Interviewer: How does the starting nanobody sit on its target, a DUF1499 domain-containing protein from an unclassified Curtobacterium?

Target: MRSSPWPSPASDEVEFRASAVLDVRRADEPVEALGARAIREALARPGWTHVVADQPWLYADDNEGRVLEALYEDCGICVNLTRFLLSTGSVIVDLQMRASVRDRFRVESLFEMIAGSLSVQEDR

Starting design: EVQVVESGGGLVQPGGSLRLSCAASGFTYDDDFDNLAWYRQAPGNQHERVAIINERGVTYYPDSVKGRFTISRDNAKNTGYLQMNSLKSEDTAVYYCARLDLENDEGGLGQYWGQGTQVTVSS

Here is the predicted structure of the unmutated complex.
């Protein structure tokens, strides 16, 4: 192996790994407020953030919520955050899916399948 | 390119009915999960969603139109409909159809709007 006289730049090692993070918490606000809260949280990040979309979404089990799309910078990489939010009245489900803008296309079908299958059933 | 076109607007007397149509075309991707929604905007107001339906036929309506408006869709024709009954003067607005997809050609959410159709309810 031939040694190099120059170090690899940190940017050569910077790659954004796509992720999906699910959070479930007690409902502390009405479903109508979920979009505004998600926007405030996105804009509170250090650096620039651009909220691209905030739209209603009717989930599989009659749960209504929001879907938010935002772009932000992480270590020189433009990241797409897509956040799926629903409320059952007692719990809030928050699925946060992140990928670099370059990689979002490659993982989109998987993200769509996960998000499209999202449901919460409450015992009656 | 994806296109959404509304039709069926017009002038109607209070208590009357109208049926709006929303034709979507130009998709270059398969999308198994989508929502179709109708919005309206009267002068000086923000957009108000009046109906939404998902790919499985589940629907939701705000109280202002519940019982009077019915959204439906024909997935084979990529066409949605809004049946508006018992119309009131406050229903006067431009009505927009929106197709909401979990993907688009560039990655991320697809959101496609028509140009709108005017509904006027007046005696």
């Amino acid at each position: 192996m031939r040694s190099s006289p120059w170090p690899s730049p940190a940017s050569d090692e910077v790659e954004f790994r796509a992720s999906a993070v699910l959070d479930v918490r007690r409902a502390d606000e009405p479903v109508e407020a979920l979009g505004a809260r998600a926007i405030r949280e996105a804009l509170a990040r250090p650096g620039w953030t651009h909220v691209v979309a905030d739209q209603p979404w009717l989930y599989a089990d009659d749960n209504e919520g929001r879907v938010l799309e935002a772009l932000y910078e992480d270590c020189g990489i433009c990241v797409n955050l897509t956040r799926f939010l629903l409320s059952t009245g007692s719990v809030i489900v928050d699925l946060q899916m992140r990928a670099s803008v370059r990689d979002r296309f490659r993982v989109e079908s998987l993200f769509e399948m996960i998000a499209g299958s999202l449901s919460v059933q409450e015992d009656r | 390119e994806v296109q959404v076109v509304e039709s069926g607007g017009g002038l109607v007397q209070p208590g009357g009915s109208l049926r709006l149509s929303c034709a979507a075309s130009g998709f270059t991707y398969d999308d198994d999960f989508d929502n179709l929604a109708w919005y309206r905007q009267a002068p000086g107001n923000q957009h108000e969603r009046v109906a939404i339906i998902n790919e499985r036929g589940v629907t939701y309506y705000p109280d202002s139109v519940k019982g009077r408006f019915t959204i439906s869709r024909d997935n084979a024709k990529n066409t949605g409909y809004l049946q508006m009954n018992s119309l009131k003067s406050e229903d006067t607005a431009v009505y927009y159809c929106a197709r909401l997809d979990l993907e688009n050609d560039e990655g991320g959410l697809g959101q496609y709007w028509g140009q709108g159709t005017q509904v006027t309810v007046s005696s």

Designer: All structures and outcomes here come from computation, not from experimental measurement. Numbering is sequential along each chain, with no antibody scheme.

On the target's strands, binder Asn35 rests against Trp57 and hydrogen-bonds to the Leu58 backbone. The CDR3 residues Leu100, Leu102 and Leu109 cover more of that surface, and framework Arg49 forms a salt bridge with target Glu64. Binder Phe33 lies against a target helix, whose Glu112 is close to two acidic binder residues, Asp31 and Glu103.

Interviewer: Call the best design so far the parent. What does E103G do to it?

Designer: Predicted affinity falls. In the parent, Glu103 of CDR3 leans on target Glu108 despite the like charges there and at Glu112. Glycine removes both the charge and the packing, but this design has no reliable pose, so the cause is uncertain.

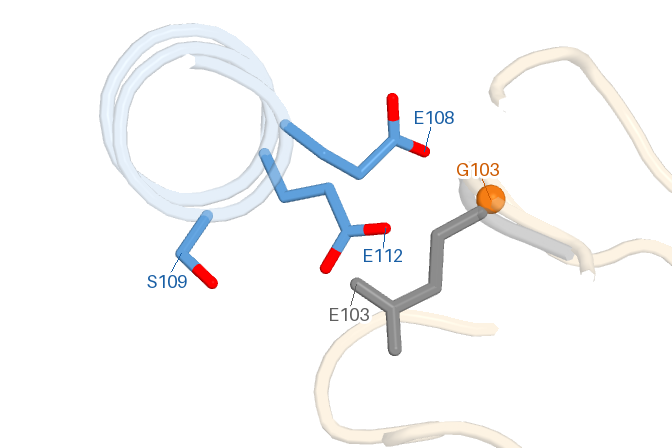
E103G beside target Glu108, Ser109 and Glu112, with the old side chain gray, the new one orange and target residues blue. These views use one predicted model apiece and draw its polar contacts as dashes; the text goes by what most predictions agree on, which may be fewer bonds.

Interviewer: What about Y60A, in CDR2?

Designer: Predicted affinity rises, and this becomes the parent. The tyrosine lies against target Leu58 and Glu64, while alanine keeps only Leu58. Binder Asn54 gains a hydrogen bond to the backbone of target Tyr59, so losing the ring may let the loop settle better.

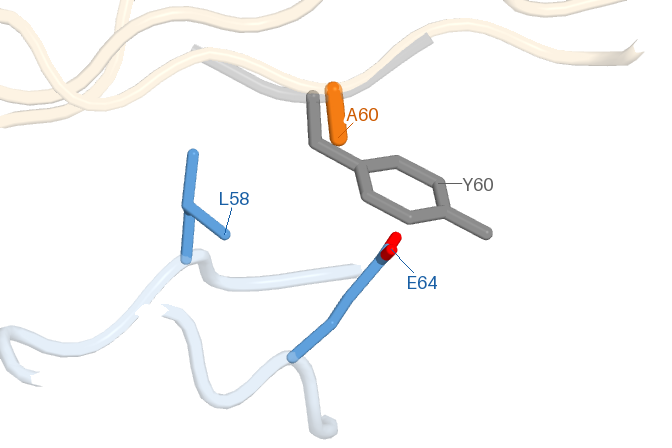
Y60A with target Leu58 and Glu64.

Interviewer: And D31S, in CDR1?

Designer: It is predicted to improve binding and is carried forward. Asp31 has no stable contact in this parent, whereas serine hydrogen-bonds to target Glu112. A small neutral donor probably suits that carboxylate better than another acid does.

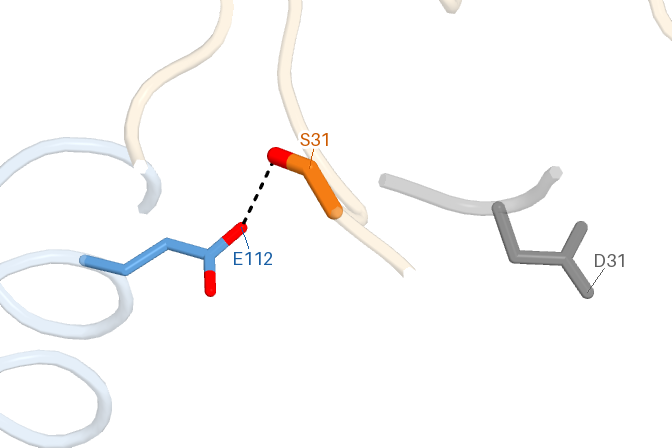
D31S near target Glu112, with the old binder laid onto the new pose.

Interviewer: How does F33Y+G108N fare?

Designer: Predicted affinity is lower. At binder position 33, tyrosine still meets target Glu112 and Gly116 but loses Met113. In CDR3, Asn108 touches target Glu69 in place of glycine's backbone hydrogen bond to target Glu108, while binder Gly107 gains a backbone bond to target Arg104. Either swap could be responsible.

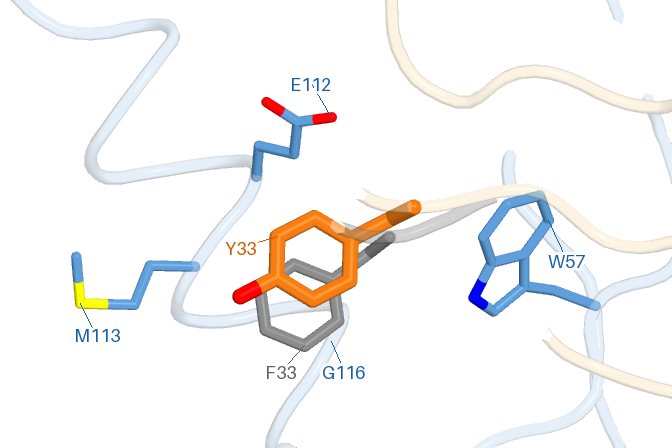
F33Y with target Trp57, Glu112, Met113 and Gly116.

Interviewer: What happens with N35W?

Designer: Predicted affinity falls sharply. Binder Asn35 fits against target Trp57 and Leu58 and bonds to the latter's backbone. The tryptophan design cannot be placed with confidence; plausibly its ring cannot reproduce the small amide's fit and hydrogen bond.

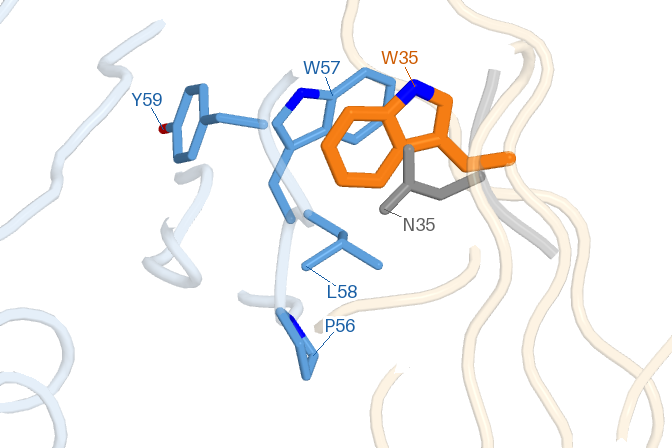
N35W laid onto the parent's pose, with target Pro56, Trp57, Leu58 and Tyr59.

Interviewer: And N35I+E103N?

Designer: Predicted affinity is far lower, and no dependable pose emerges. Isoleucine's side chain cannot make Asn35's hydrogen bond to target Leu58, which may matter. The other swap neutralizes a binder residue beside target Glu108 and Glu112, and the two effects cannot be separated.

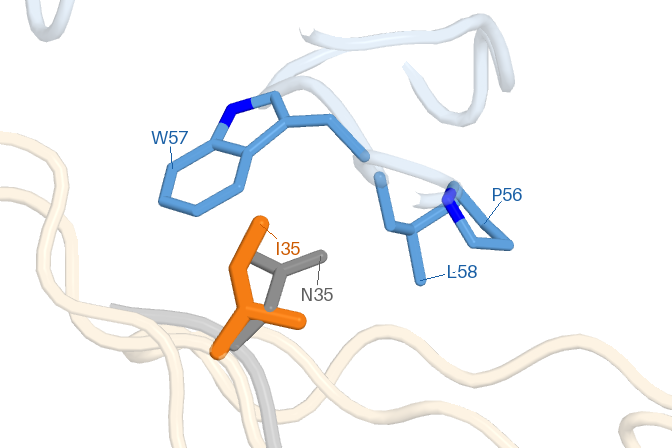
N35I laid onto the parent's pose, with target Pro56, Trp57 and Leu58.

Interviewer: What does V58E+E103G give?

Designer: Predicted affinity rises, making this the new parent. In CDR2, Val58 touches target Leu58 and Asp62; Glu58 instead meets target Ala60 and hydrogen-bonds to the Asp61 backbone, despite the negative charges of Asp61 and Asp62. Gly103 only grazes target Glu108 and Glu112, and binder Tyr29 now packs against the first and bonds to the second. Binder Ile52 also gains target Trp57, while Asn35 loses its packing on Leu58.

Removing an acid near the helix may help, but E103G alone lowers predicted affinity in the starting design, so neither swap can take sole credit.

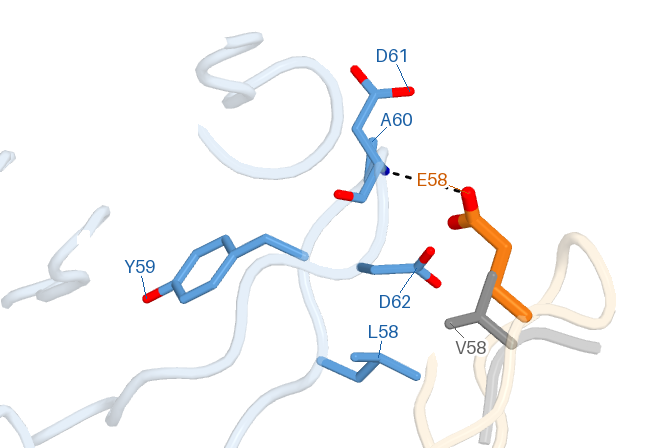
V58E with target Leu58, Tyr59, Ala60, Asp61 and Asp62.

Interviewer: How about Y29Q?

Designer: It is predicted to impair binding severely. Glutamine finds no lasting partner, so the tyrosine's contacts with target Glu108 and Glu112 disappear. Among other shifts, binder Phe33 loses its backbone bond to Glu112 and Leu102 leaves target Phe84. The rigid ring may help hold CDR1 against the helix.

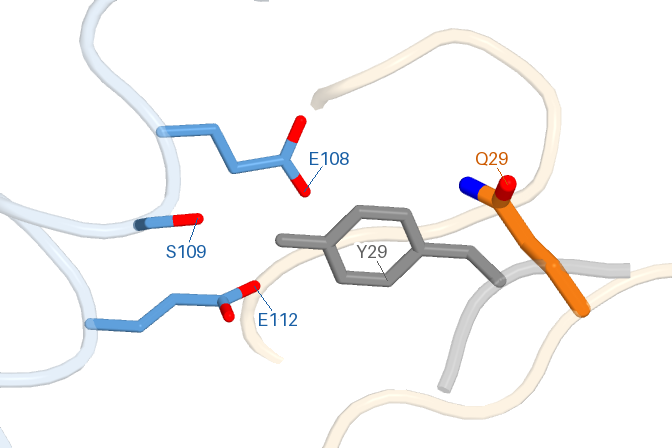
Y29Q with target Glu108, Ser109 and Glu112.

Interviewer: And D32R?

Designer: Predicted affinity falls. Binder Asp32 hydrogen-bonds to target Glu112 through its backbone, while arginine lies against target Met113 without that bond. A positive charge might seem suited to an acidic helix, but no salt bridge appears.

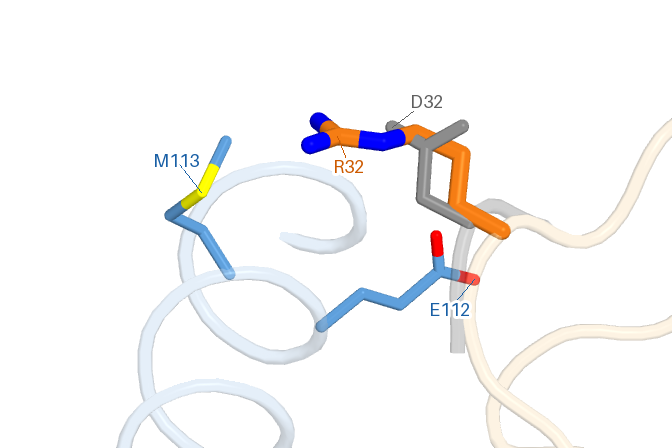
D32R with target Glu112 and Met113.

Interviewer: What comes of L100N+G108D?

Designer: Predicted affinity is much lower, with no trustworthy pose. In the parent, Leu100 covers target Gln55 and Trp57, and the Gly108 backbone bonds to target Glu108. Making a greasy contact polar could be costly, as could adding an acid near that glutamate, but neither is isolated.

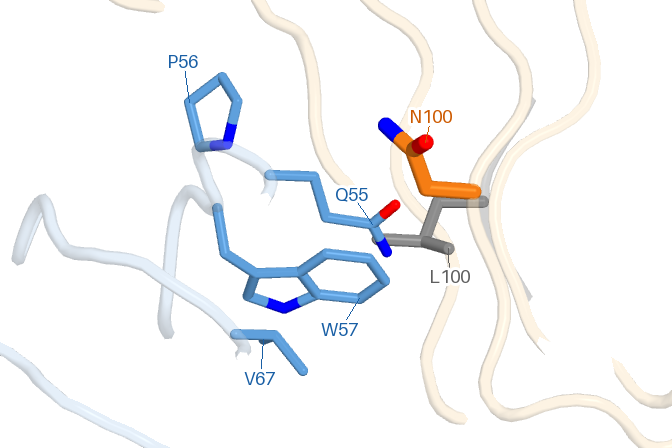
L100N with target Gln55, Pro56, Trp57 and Val67.

Interviewer: What about N54W, in CDR2?

Designer: Predicted affinity falls steeply. Asn54 only brushes target Leu58 and Tyr59, so its contacts hardly explain the loss. There may be no room for tryptophan, though the design's placement is too uncertain to show that.

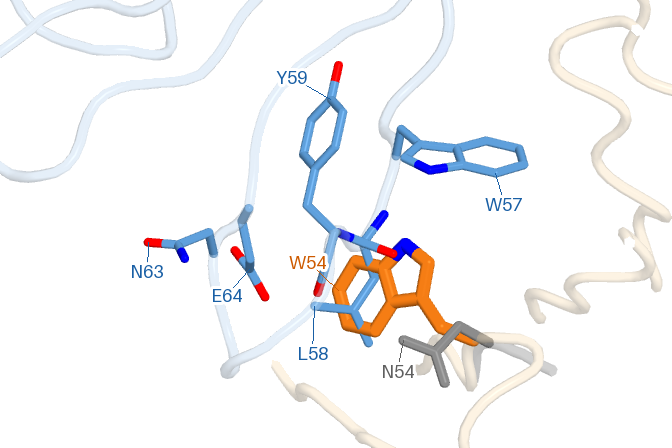
N54W laid onto the parent's pose, with target Trp57, Leu58, Tyr59, Asn63 and Glu64.

Interviewer: And S31T?

Designer: Predicted affinity is lower. Threonine keeps a hydroxyl but scarcely reaches target Glu112, serine's hydrogen-bond partner. Binder Tyr29 and Asp32 lose their bonds to Glu112 too. Although some packing is gained elsewhere, the extra methyl seems to disturb this arrangement of CDR1.

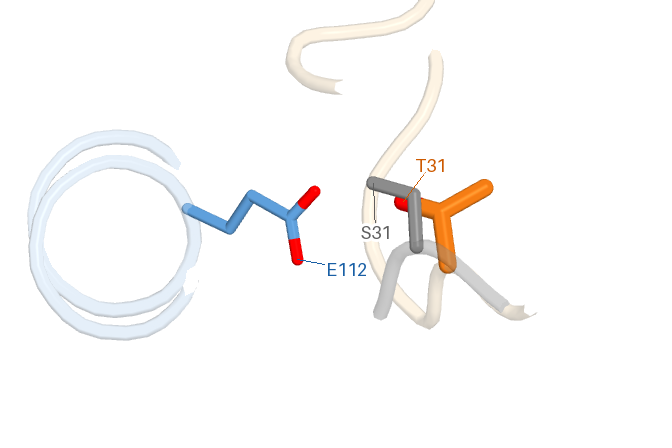
S31T with target Glu112.

Interviewer: How does Y29F compare with the parent?

Designer: It is predicted to impair binding. Without the hydroxyl, the ring holds neither target Glu108 nor Glu112, and binder Ser31, Asp32 and Phe33 all lose their bonds to Glu112. Taken with Y29Q, this suggests the position needs ring and hydroxyl together.

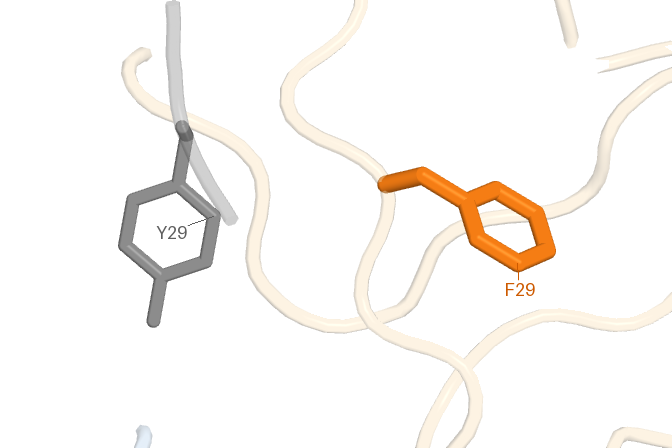
Y29F, with the old binder laid onto the new pose.

Interviewer: What does N35A+G103E do?

Designer: Predicted affinity falls a long way, and the pose is unresolved. Alanine lacks the amide that bonds to target Leu58, while Glu103 restores an acid where glycine skims target Glu108 and Glu112. Both could contribute.

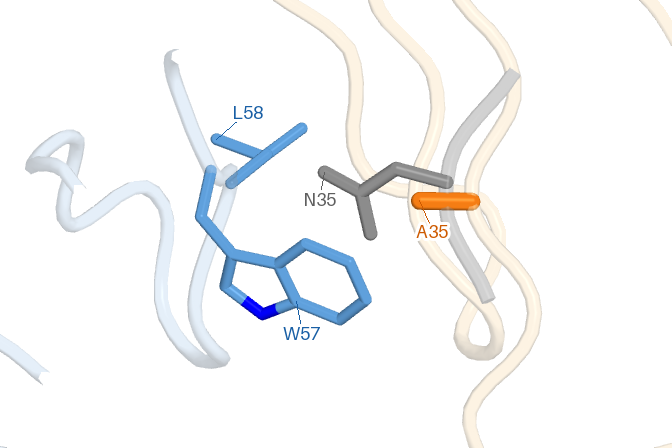
N35A laid onto the parent's pose, with target Trp57 and Leu58.

Interviewer: And L102F+Q111W, both in CDR3?

Designer: Predicted affinity is far lower. Leu102 spans strands and helix, touching target Trp57, Phe84, Glu112 and Ala115. Phenylalanine trades Trp57 and Ala115 for target Met97, Glu108 and Phe111. Binder Trp111 stays against target Gln55 but loses glutamine's hydrogen bond. Binder Phe33 gains packing, while Tyr29 and Asn104 lose contact with Glu108. The larger rings may displace useful interactions, though their shares are unknown.

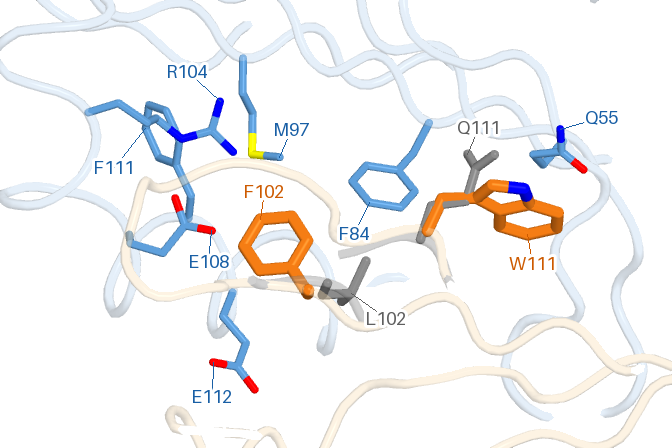
L102F+Q111W with target Gln55, Phe84, Met97, Arg104, Glu108, Phe111 and Glu112.

Interviewer: What about G108Q?

Designer: Predicted affinity is about the same, so the parent stays. Glutamine reaches target Val52 in place of glycine's backbone bond to target Glu108. Binder Tyr29 and Ser31 lose their bonds to target Glu112, while binder Phe33 and Asn54 gain packing. These changes may roughly cancel.

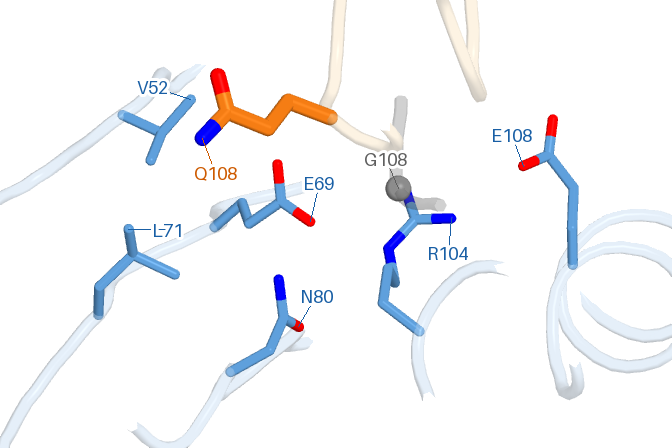
G108Q with target Val52, Glu69, Leu71, Asn80, Arg104 and Glu108.

Interviewer: And R56Y?

Designer: Predicted affinity is essentially unchanged, and the swap is not kept. Both side chains rest on target Ala60, with some reshuffling of other CDR2 contacts. Arginine's charge appears dispensable here.

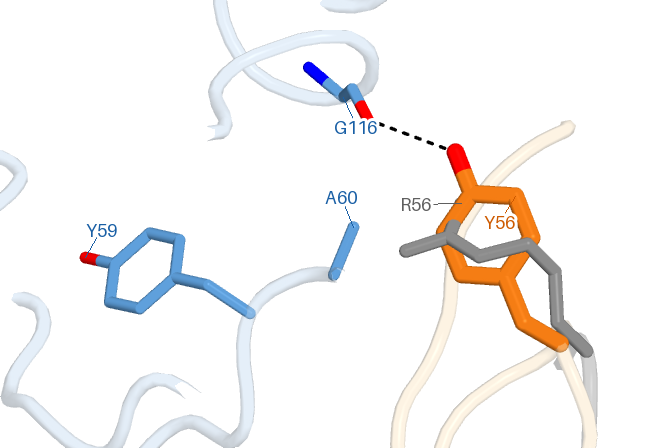
R56Y with target Tyr59, Ala60 and Gly116.

Interviewer: What does N35W do in the current parent?

Designer: It is again predicted to impair binding greatly, with no credible pose. Binder Asn35 still sits on target Trp57 and bonds to the Leu58 backbone in this parent, and the intervening swaps apparently make tryptophan no easier to accommodate.

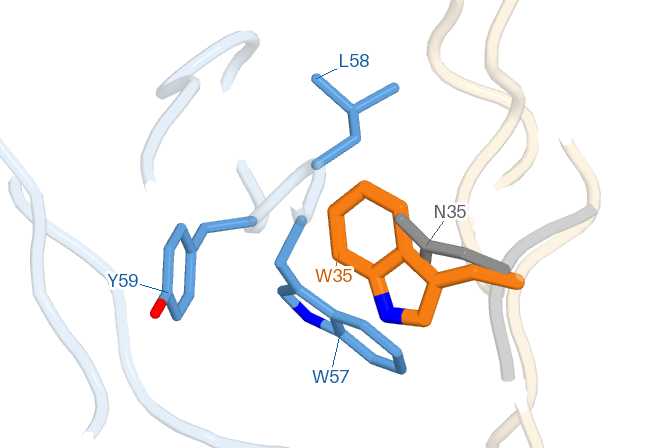
N35W laid onto the parent's pose, with target Trp57, Leu58 and Tyr59.

Interviewer: Which design ranks highest overall?

Designer: The one carrying D31S+V58E+Y60A+E103G. Its predicted affinity is far higher than the starting design's, and its modelled interface is moderately confident.

Its sequence: EVQVVESGGGLVQPGGSLRLSCAASGFTYDSDFDNLAWYRQAPGNQHERVAIINERGETAYPDSVKGRFTISRDNAKNTGYLQMNSLKSEDTAVYYCARLDLGNDEGGLGQYWGQGTQVTVSS

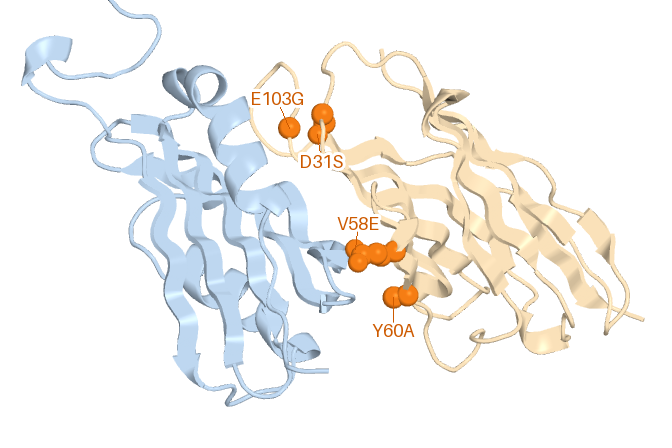
The whole final complex, target pale blue and binder pale orange, with side chains that differ from the start as orange spheres.

Interviewer: So what does this target want from a binder?

Designer: On the strands, the predictions favor a small amide at binder position 35, bonding to the target's Leu58 backbone. They favor keeping binder Leu100 and Leu102 around target Trp57, and Gln111 on target Gln55, although those positions change only in paired swaps. Binder Arg49 and Leu109 also contact the strands but are never varied.

At the acidic helix, they favor neutral donors aimed at target Glu112: binder Tyr29, Ser31 and the backbone of Asp32 and Phe33. In CDR2 they favor a small residue at 60, and Glu58 when accompanied by Gly103 in CDR3. Position 56 tolerates tyrosine, and 108 tolerates glutamine.

The predictions argue against tryptophan at binder positions 35 and 54, larger rings at 102 and 111 together, arginine at 32, and even conservative replacements for Tyr29 or Ser31.